The binder covers a patch of strands, loops and a short stretch of helix on a DUF4369 domain-containing protein from Sphingobacterium. All structures and outcomes here come from structure prediction, so real binding may differ.

Target sequence: MKSNYFILLFLLITISTTGGIYGQVRVVEKAEREIYRSGKNTAYEIGSFELKNGQRKIYFRDCNEKENKLSFGEVILQSQQDFDYLYTVITDGFNQKVDLPIKIDLGDSYLFLHYDKVIGATILQIGHAYKNTPYKKMLSTTLSKKDINKLFEK

Starting 65-residue minibinder: QNFNYTEEELKELMEESDSEHVIQVLEQMLMRLEARGGSPEDRRMARLVRRVLRFMRSRRFFRNQ

Modelled complex:
Amino acid sequence: MKSNYFILLFLLITISTTGGIYGQVRVVEKAEREIYRSGKNTAYEIGSFELKNGQRKIYFRDCNEKENKLSFGEVILQSQQDFDYLYTVITDGFNQKVDLPIKIDLGDSYLFLHYDKVIGATILQIGHAYKNTPYKKMLSTTLSKKDINKLFEK
Amino acid sequence: QNFNYTEEELKELMEESDSEHVIQVLEQMLMRLEARGGSPEDRRMARLVRRVLRFMRSRRFFRNQ
């Protein structure tokens, strides 16, 4: 009874400790993982998330409102590959002279890339509009290349 | 941090920093420039900083898209 029970109890404790990973209250994974967020609760708010189905989300507060209506543009990319491709399109625009907005077809909506220069530095505004309501175009705050790298986890 | 940036140093700041940091630096720089009593050089730099801040905080209405 003596040392044999102690060995069996110790083995049961060891097994329970290993199995404790499975026997604990299971932490439910978040539906979204925050990649980046800037300007929370301000007119400059913008961020990105990883969704549980492998989709990526970019959201931004609309700076194009006339009457301080609180609204957000939201862009869903179906995969990490689409997200990474969008990153390359955006960063290529920073390296080129872009006179007109780059327009990207997302299926039911358009994404617009508006580049400009301030004191020789290139900046970007992202626009979004659904195809059925093109007059409701939403514009982000101005973004540097550094902001883009953070939004895309680069 | 030194808030007496040249125009080239401001360009580098904008290229190498996120927009939230740039705005914070420019706001502090503007406050110090306005407190210094406005030499012609200070007034020129303050106008440049205000222009950059306005552009970075701009609410643009996009009309031709």

## Variant 1

The starting design, our current lead, has no reliable placement on the target, so its residues have no assignable contacts. With E15M in helix 1 and the loop replacements R60Q and F62Y, predicted affinity decreases. The placement stays uncertain, leaving no structural explanation.

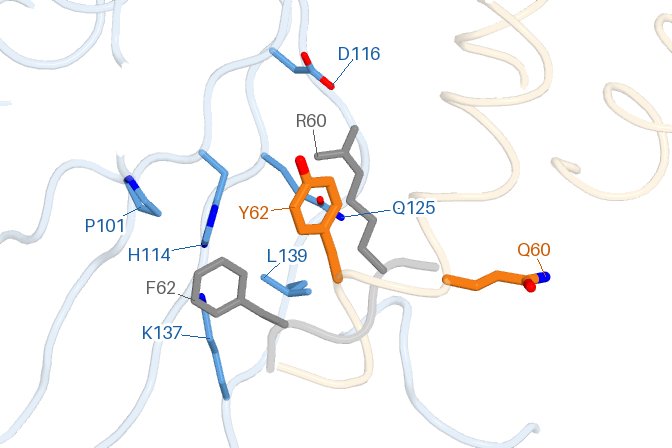
R60Q and F62Y, with old side chains in gray, new ones in orange and target residues, including His114, Gln125 and Leu139, in blue. Only one of the repeated predictions is pictured each time, with dashes for its possible hydrogen bonds; the text goes by what most predictions agree on, which may be fewer bonds.

## Variant 2

L10R in helix 1, S17A in the following loop and E20I in helix 2 are tried on the same start. They are predicted to diminish binding, again without a dependable pose to interpret.

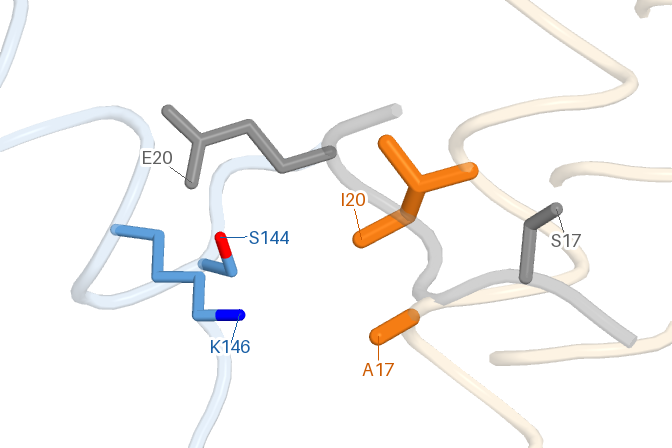
S17A and E20I with target Ser144 and Lys146, the old binder superposed on the new pose.

## Variant 3

R60T alone trades a long, charged loop residue for a small polar one. Predicted affinity is essentially unchanged and the docking remains unresolved, so the start is kept.

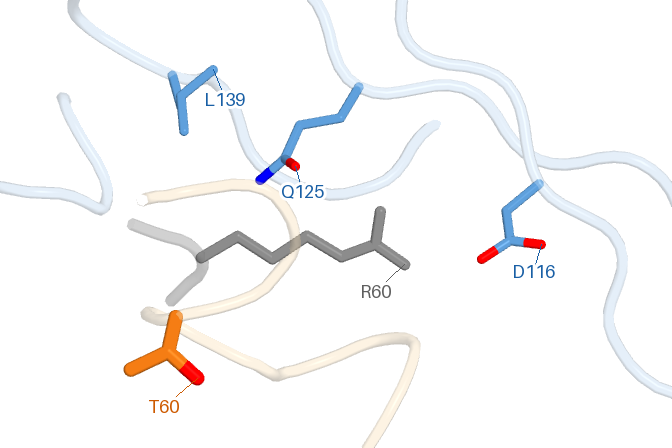
R60T with target Asp116, Gln125 and Leu139.

## Variant 4

R51Y changes helix 3 of the start, and S58G the loop just beyond it. Predicted affinity increases greatly, making this the current lead. The binder now has a defined pose: its Tyr51 packs against target Val118, and its Gly58 makes a backbone hydrogen bond to target Thr142. An aromatic ring plausibly suits valine better than a charge does, and glycine may let the chain turn toward the target, but their contributions cannot be separated.

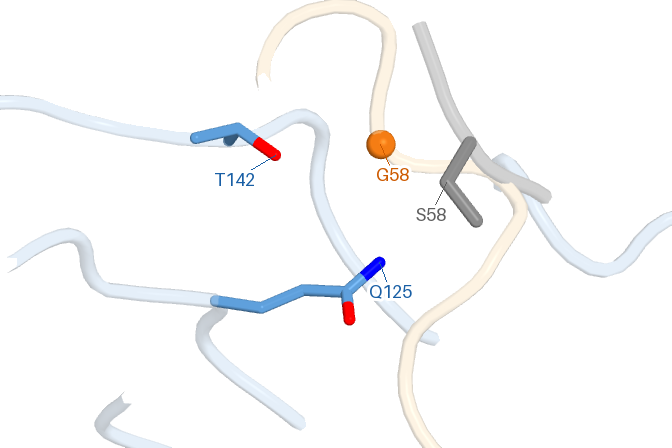
S58G with target Gln125 and Thr142.

## Variant 5

L10E replaces a helix 1 leucine that only grazes target Ile119. It is predicted to diminish binding severely, and the pose becomes uncertain. A carboxylate may be costly beside this hydrophobic residue, or the leucine may help hold the binder's helices together.

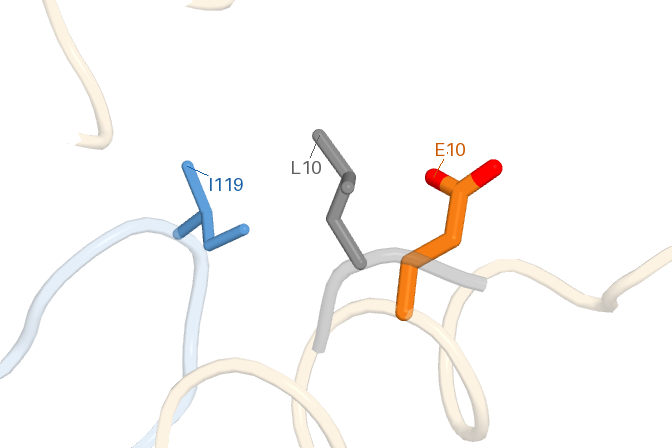
L10E with target Ile119, the variant superposed on the earlier pose.

## Variant 6

H21T and Q24A alter helix 2 residues with no persistent target contact. F55L replaces a helix 3 ring that rests on target Val118 and Ile123, while its backbone bonds to Thr142. Predicted affinity decreases.

Leu55 keeps the valine contact and hydrogen bond but misses target Ile123, and positions 21 and 24 remain uninvolved. Binder Phe62 gains target Leu139, but Glu7, Tyr51 and Val52 lose their packing on target Val118 or Ile119. Thinner coverage of that hydrophobic pair may explain the loss.

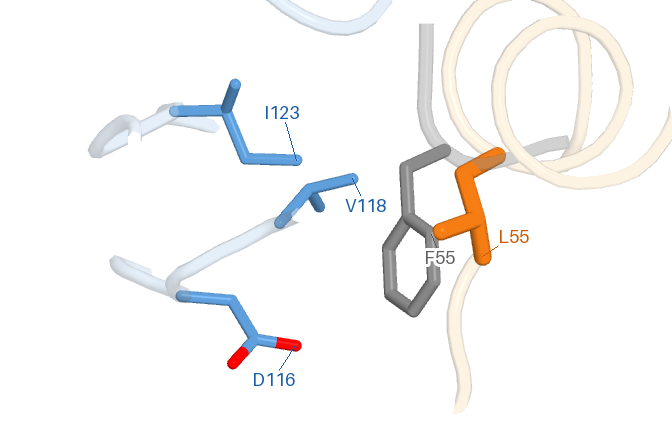
F55L with target Asp116, Val118 and Ile123.

## Variant 7

E15L, F55Y and R63Y come together. In the current lead, Glu15 lies against target Ala121, Phe55 covers target Val118 and Ile123, and Arg63 brushes target Asn64 and Leu139. Predicted affinity decreases sharply.

The pose shifts. Leu15 keeps target Ala121 and takes over binder Ser17's backbone bond to target Ser144, while Tyr63 makes no lasting contact. Tyr55 retains target Val118 but loses Ile123 and the Thr142 bond. Its hydroxyl may fit poorly among nonpolar side chains, though any of the three could be responsible.

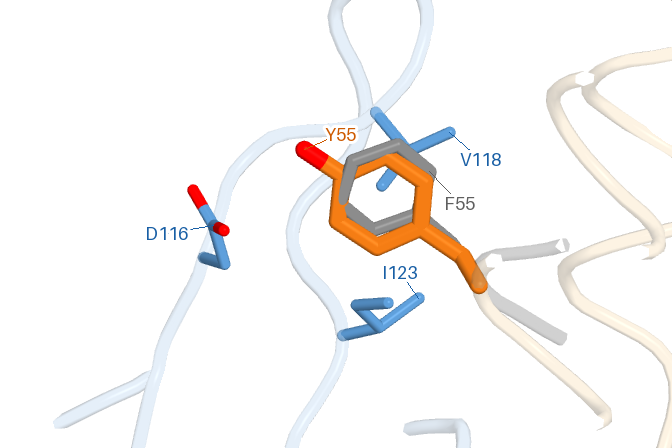
F55Y with target Asp116, Val118 and Ile123.

## Variant 8

M56N replaces a helix 3 methionine in light contact with target Ile123, Thr141 and Thr142. A large decrease in predicted affinity follows, and the binder loses its defined placement. A short polar amide probably cannot supply the nonpolar bulk needed here.

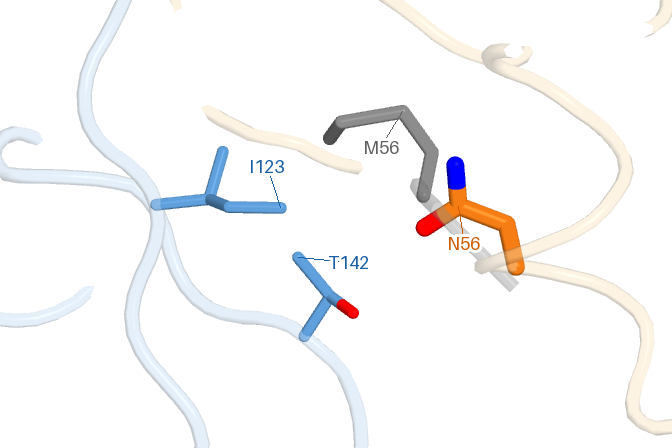
M56N with target Ile123 and Thr142, the variant superposed on the earlier pose.

## Variant 9

E20D shortens a glutamate that skims target Ser38. In the binder's tail, F61R replaces a ring with no stable contact, and Q65D a residue just reaching target His114. The set is predicted to diminish binding. Asp20 grazes target Ser38 and Gly39, Arg61 and Phe62 meet target Asn64, and Asp65 makes no regular contact. These small changes offer no clear explanation.

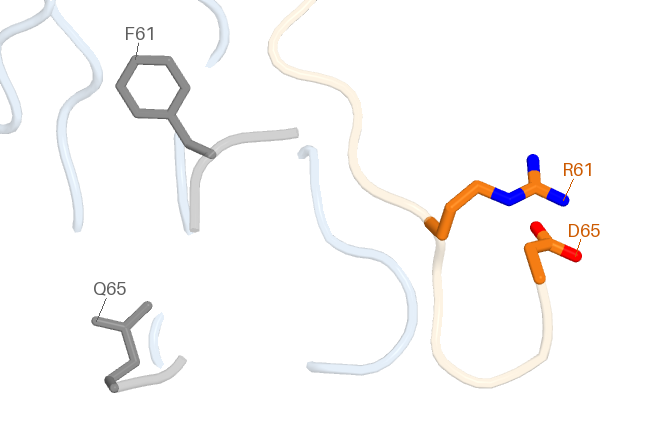
F61R and Q65D, with the old binder superposed on the new pose and no target residue close enough to draw.

## Variant 10

M14I replaces a helix 1 methionine lying across target Val118, Ile119 and Ala121. Predicted affinity increases, and this becomes the current lead.

Ile14 keeps only the last two contacts. Binder Lys11 takes over from Glu7 against target Ile119, and binder Arg57 gains a hydrogen bond to target Tyr44. The stiffer, branched side chain may seat the helix better despite its shorter reach.

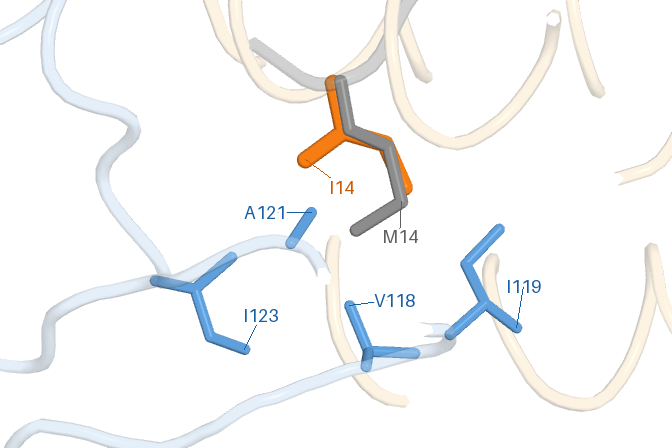
M14I with target Val118, Ile119, Ala121 and Ile123.

## Variant 11

Here F55L is combined with M56F and F62V. Beforehand, binder Phe55 covers target Val118 and Ile123, Met56 leans on target Thr142, and Phe62 on target Asp116. The combination is predicted to boost binding and is carried forward as the current lead.

Leu55 packs against target Val118 and Thr142, keeping its backbone bond. Phe56 retains target Thr142 and adds a backbone bond to Thr141, while Val62 nestles against target His114, Gln125 and Leu139. Binder Ser19 and Glu20 also rearrange their hydrogen bonds toward target Ser38 and Gly39. Since F55L also appeared in a losing variant, its value may depend on context, perhaps making room for the neighboring ring at 56.

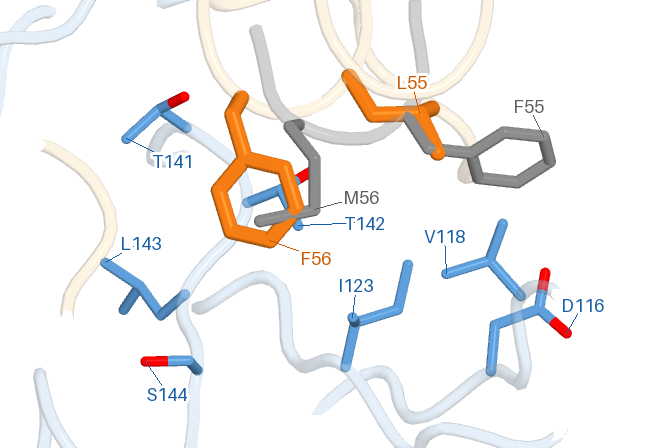
F55L and M56F with target Val118, Ile123, Thr141 and Thr142.

## Variant 12

V52L lengthens a helix 3 residue at the edge of target Val118. Predicted affinity holds about level, and the current lead stays. Leu52 packs more fully on that valine, but binder Leu10 loses target Ile119 and binder Val62 loses target Gln125, possibly cancelling the gain.

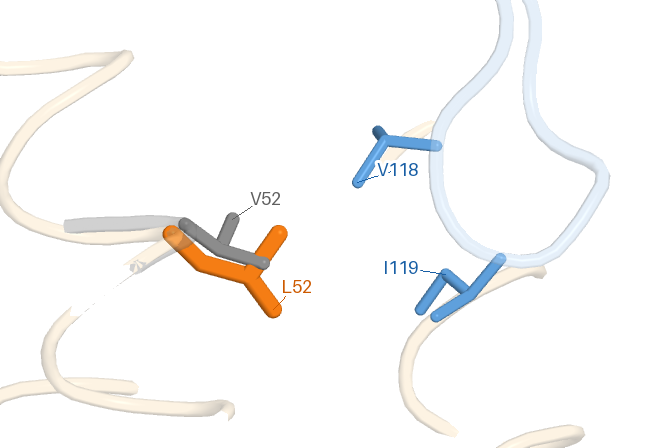
V52L with target Val118 and Ile119.

## Variant 13

E15D shortens the glutamate against target Ala121, and F56Y adds a hydroxyl to the ring beside target Thr141 and Thr142. Predicted affinity decreases steeply. Both residues keep their contacts, which therefore do not explain it. Burying the hydroxyl could be costly, as could aspartate's weaker preference for helices.

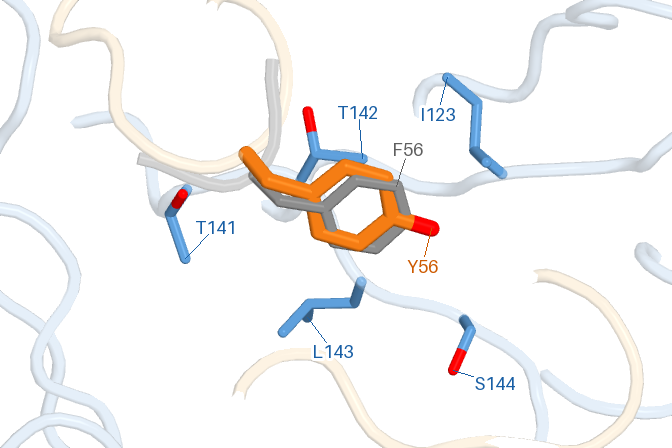
F56Y with target Ile123, Thr141, Thr142 and Leu143.

## Variant 14

S17N, S39T and F61P are all loop replacements. Binder Ser17 bonds through its backbone to target Ser144, and Ser39 has no consistent contact. Phe61 by now spreads over target Asp116, Ile123, Leu124, Gln125 and Thr142. Predicted affinity barely moves, and nothing is adopted.

Asn17 preserves the bond, as expected for a backbone interaction, and Thr39 stays uninvolved. Pro61 gives up the ring's contacts, and binder Val62 loses target His114 and Gln125. The contacts leave it unclear why this costs so little.

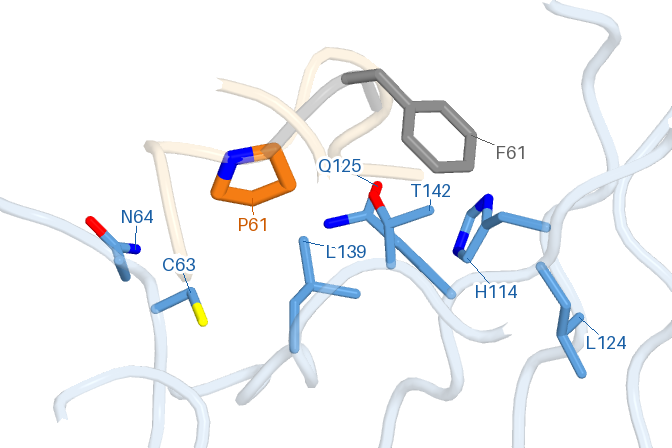
F61P with target His114, Leu124, Gln125 and Thr142.

## Variant 15

L48I changes a helix 3 residue against target Ile119. R60P removes an arginine that hydrogen-bonds to target Asn64 and lies on Leu139, and Q65F replaces a glutamine grazing target Lys137. Predicted binding is much the same, so the current lead stands.

Ile48 keeps its partner, although binder Leu10 slips off it. Pro60 rests on target Cys63, and Phe65 finds no steady partner. The arginine's hydrogen bond appears dispensable.

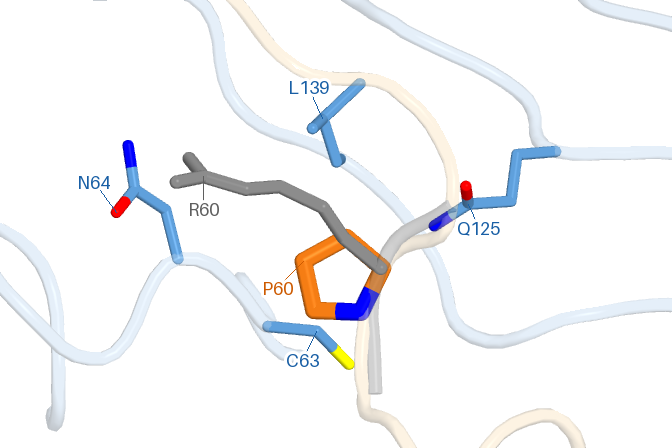
R60P with target Cys63, Asn64, Gln125 and Leu139.

## Variant 16

E20D, R60I and F61P replace the binder's glutamate at target Ser38 and Gly39, its arginine at Asn64 and Leu139, and its broadly packed ring. There is no clear change in predicted affinity.

Asp20 keeps the hydrogen bond to the target's Gly39 backbone, Ile60 disengages, and Pro61 only brushes target Gln125. Binder Val62 gains target Asp116, while binder Asp18 loses its packing on target Lys150. Again, the tail seems tolerant of change.

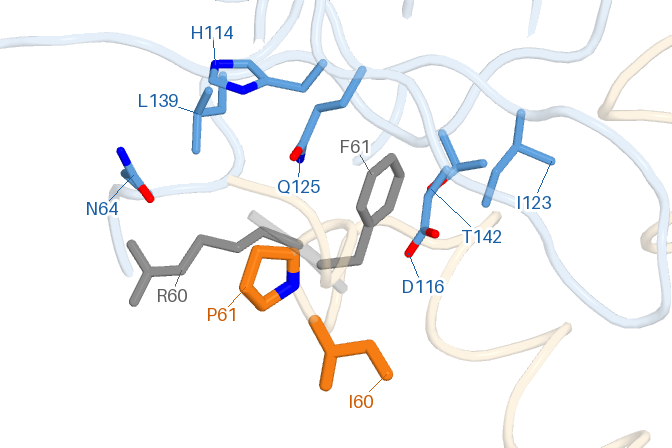
R60I and F61P with target Asn64, Asp116, Gln125 and Leu139.

## The resulting design

The best overall is variant 11, carrying M14I, R51Y, F55L, M56F, S58G and F62V. It has a confidently modelled interface and far higher predicted affinity than the start.

Final sequence: QNFNYTEEELKELIEESDSEHVIQVLEQMLMRLEARGGSPEDRRMARLVRYVLRLFRGRRFVRNQ

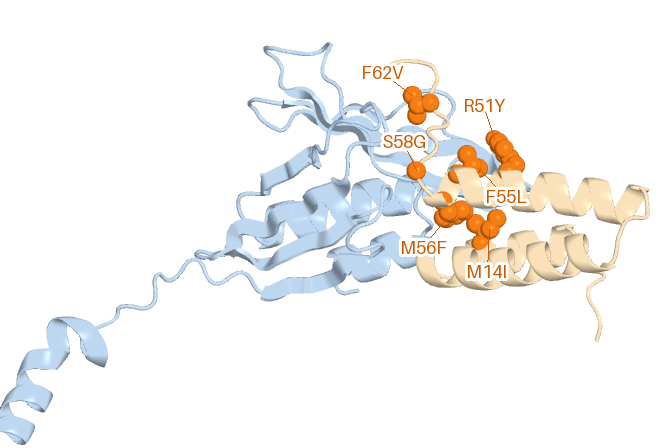
The final complex, with the target pale blue, the binder pale orange and side chains that differ from the start as orange spheres.

The predictions favor nonpolar cover for target Val118, Ile119 and Ala121, supplied by binder Leu10, Ile14, Leu48, Tyr51 and Leu55. Isoleucine does better than methionine at 14, while extra bulk at 52 adds little. At target Thr141 and Thr142, they favor a large nonpolar residue at binder position 56 and backbone hydrogen bonds from 55, 56 and Gly58.

A polar rim completes the modelled interface: binder residues 17 to 20 hydrogen-bond to target Ser38, Gly39, Ser144 and Asp147, and binder Asp18 forms a salt bridge with target Lys150. In the tail, Val62 fits against target His114, Gln125 and Leu139, while binder positions 60 and 61 appear less demanding than their contacts suggest.

The predictions argue most clearly against glutamate at binder position 10 and asparagine at 56. Tyrosine at 55 or 56 and aspartate at 15 also warrant caution, though each was tested only alongside other replacements.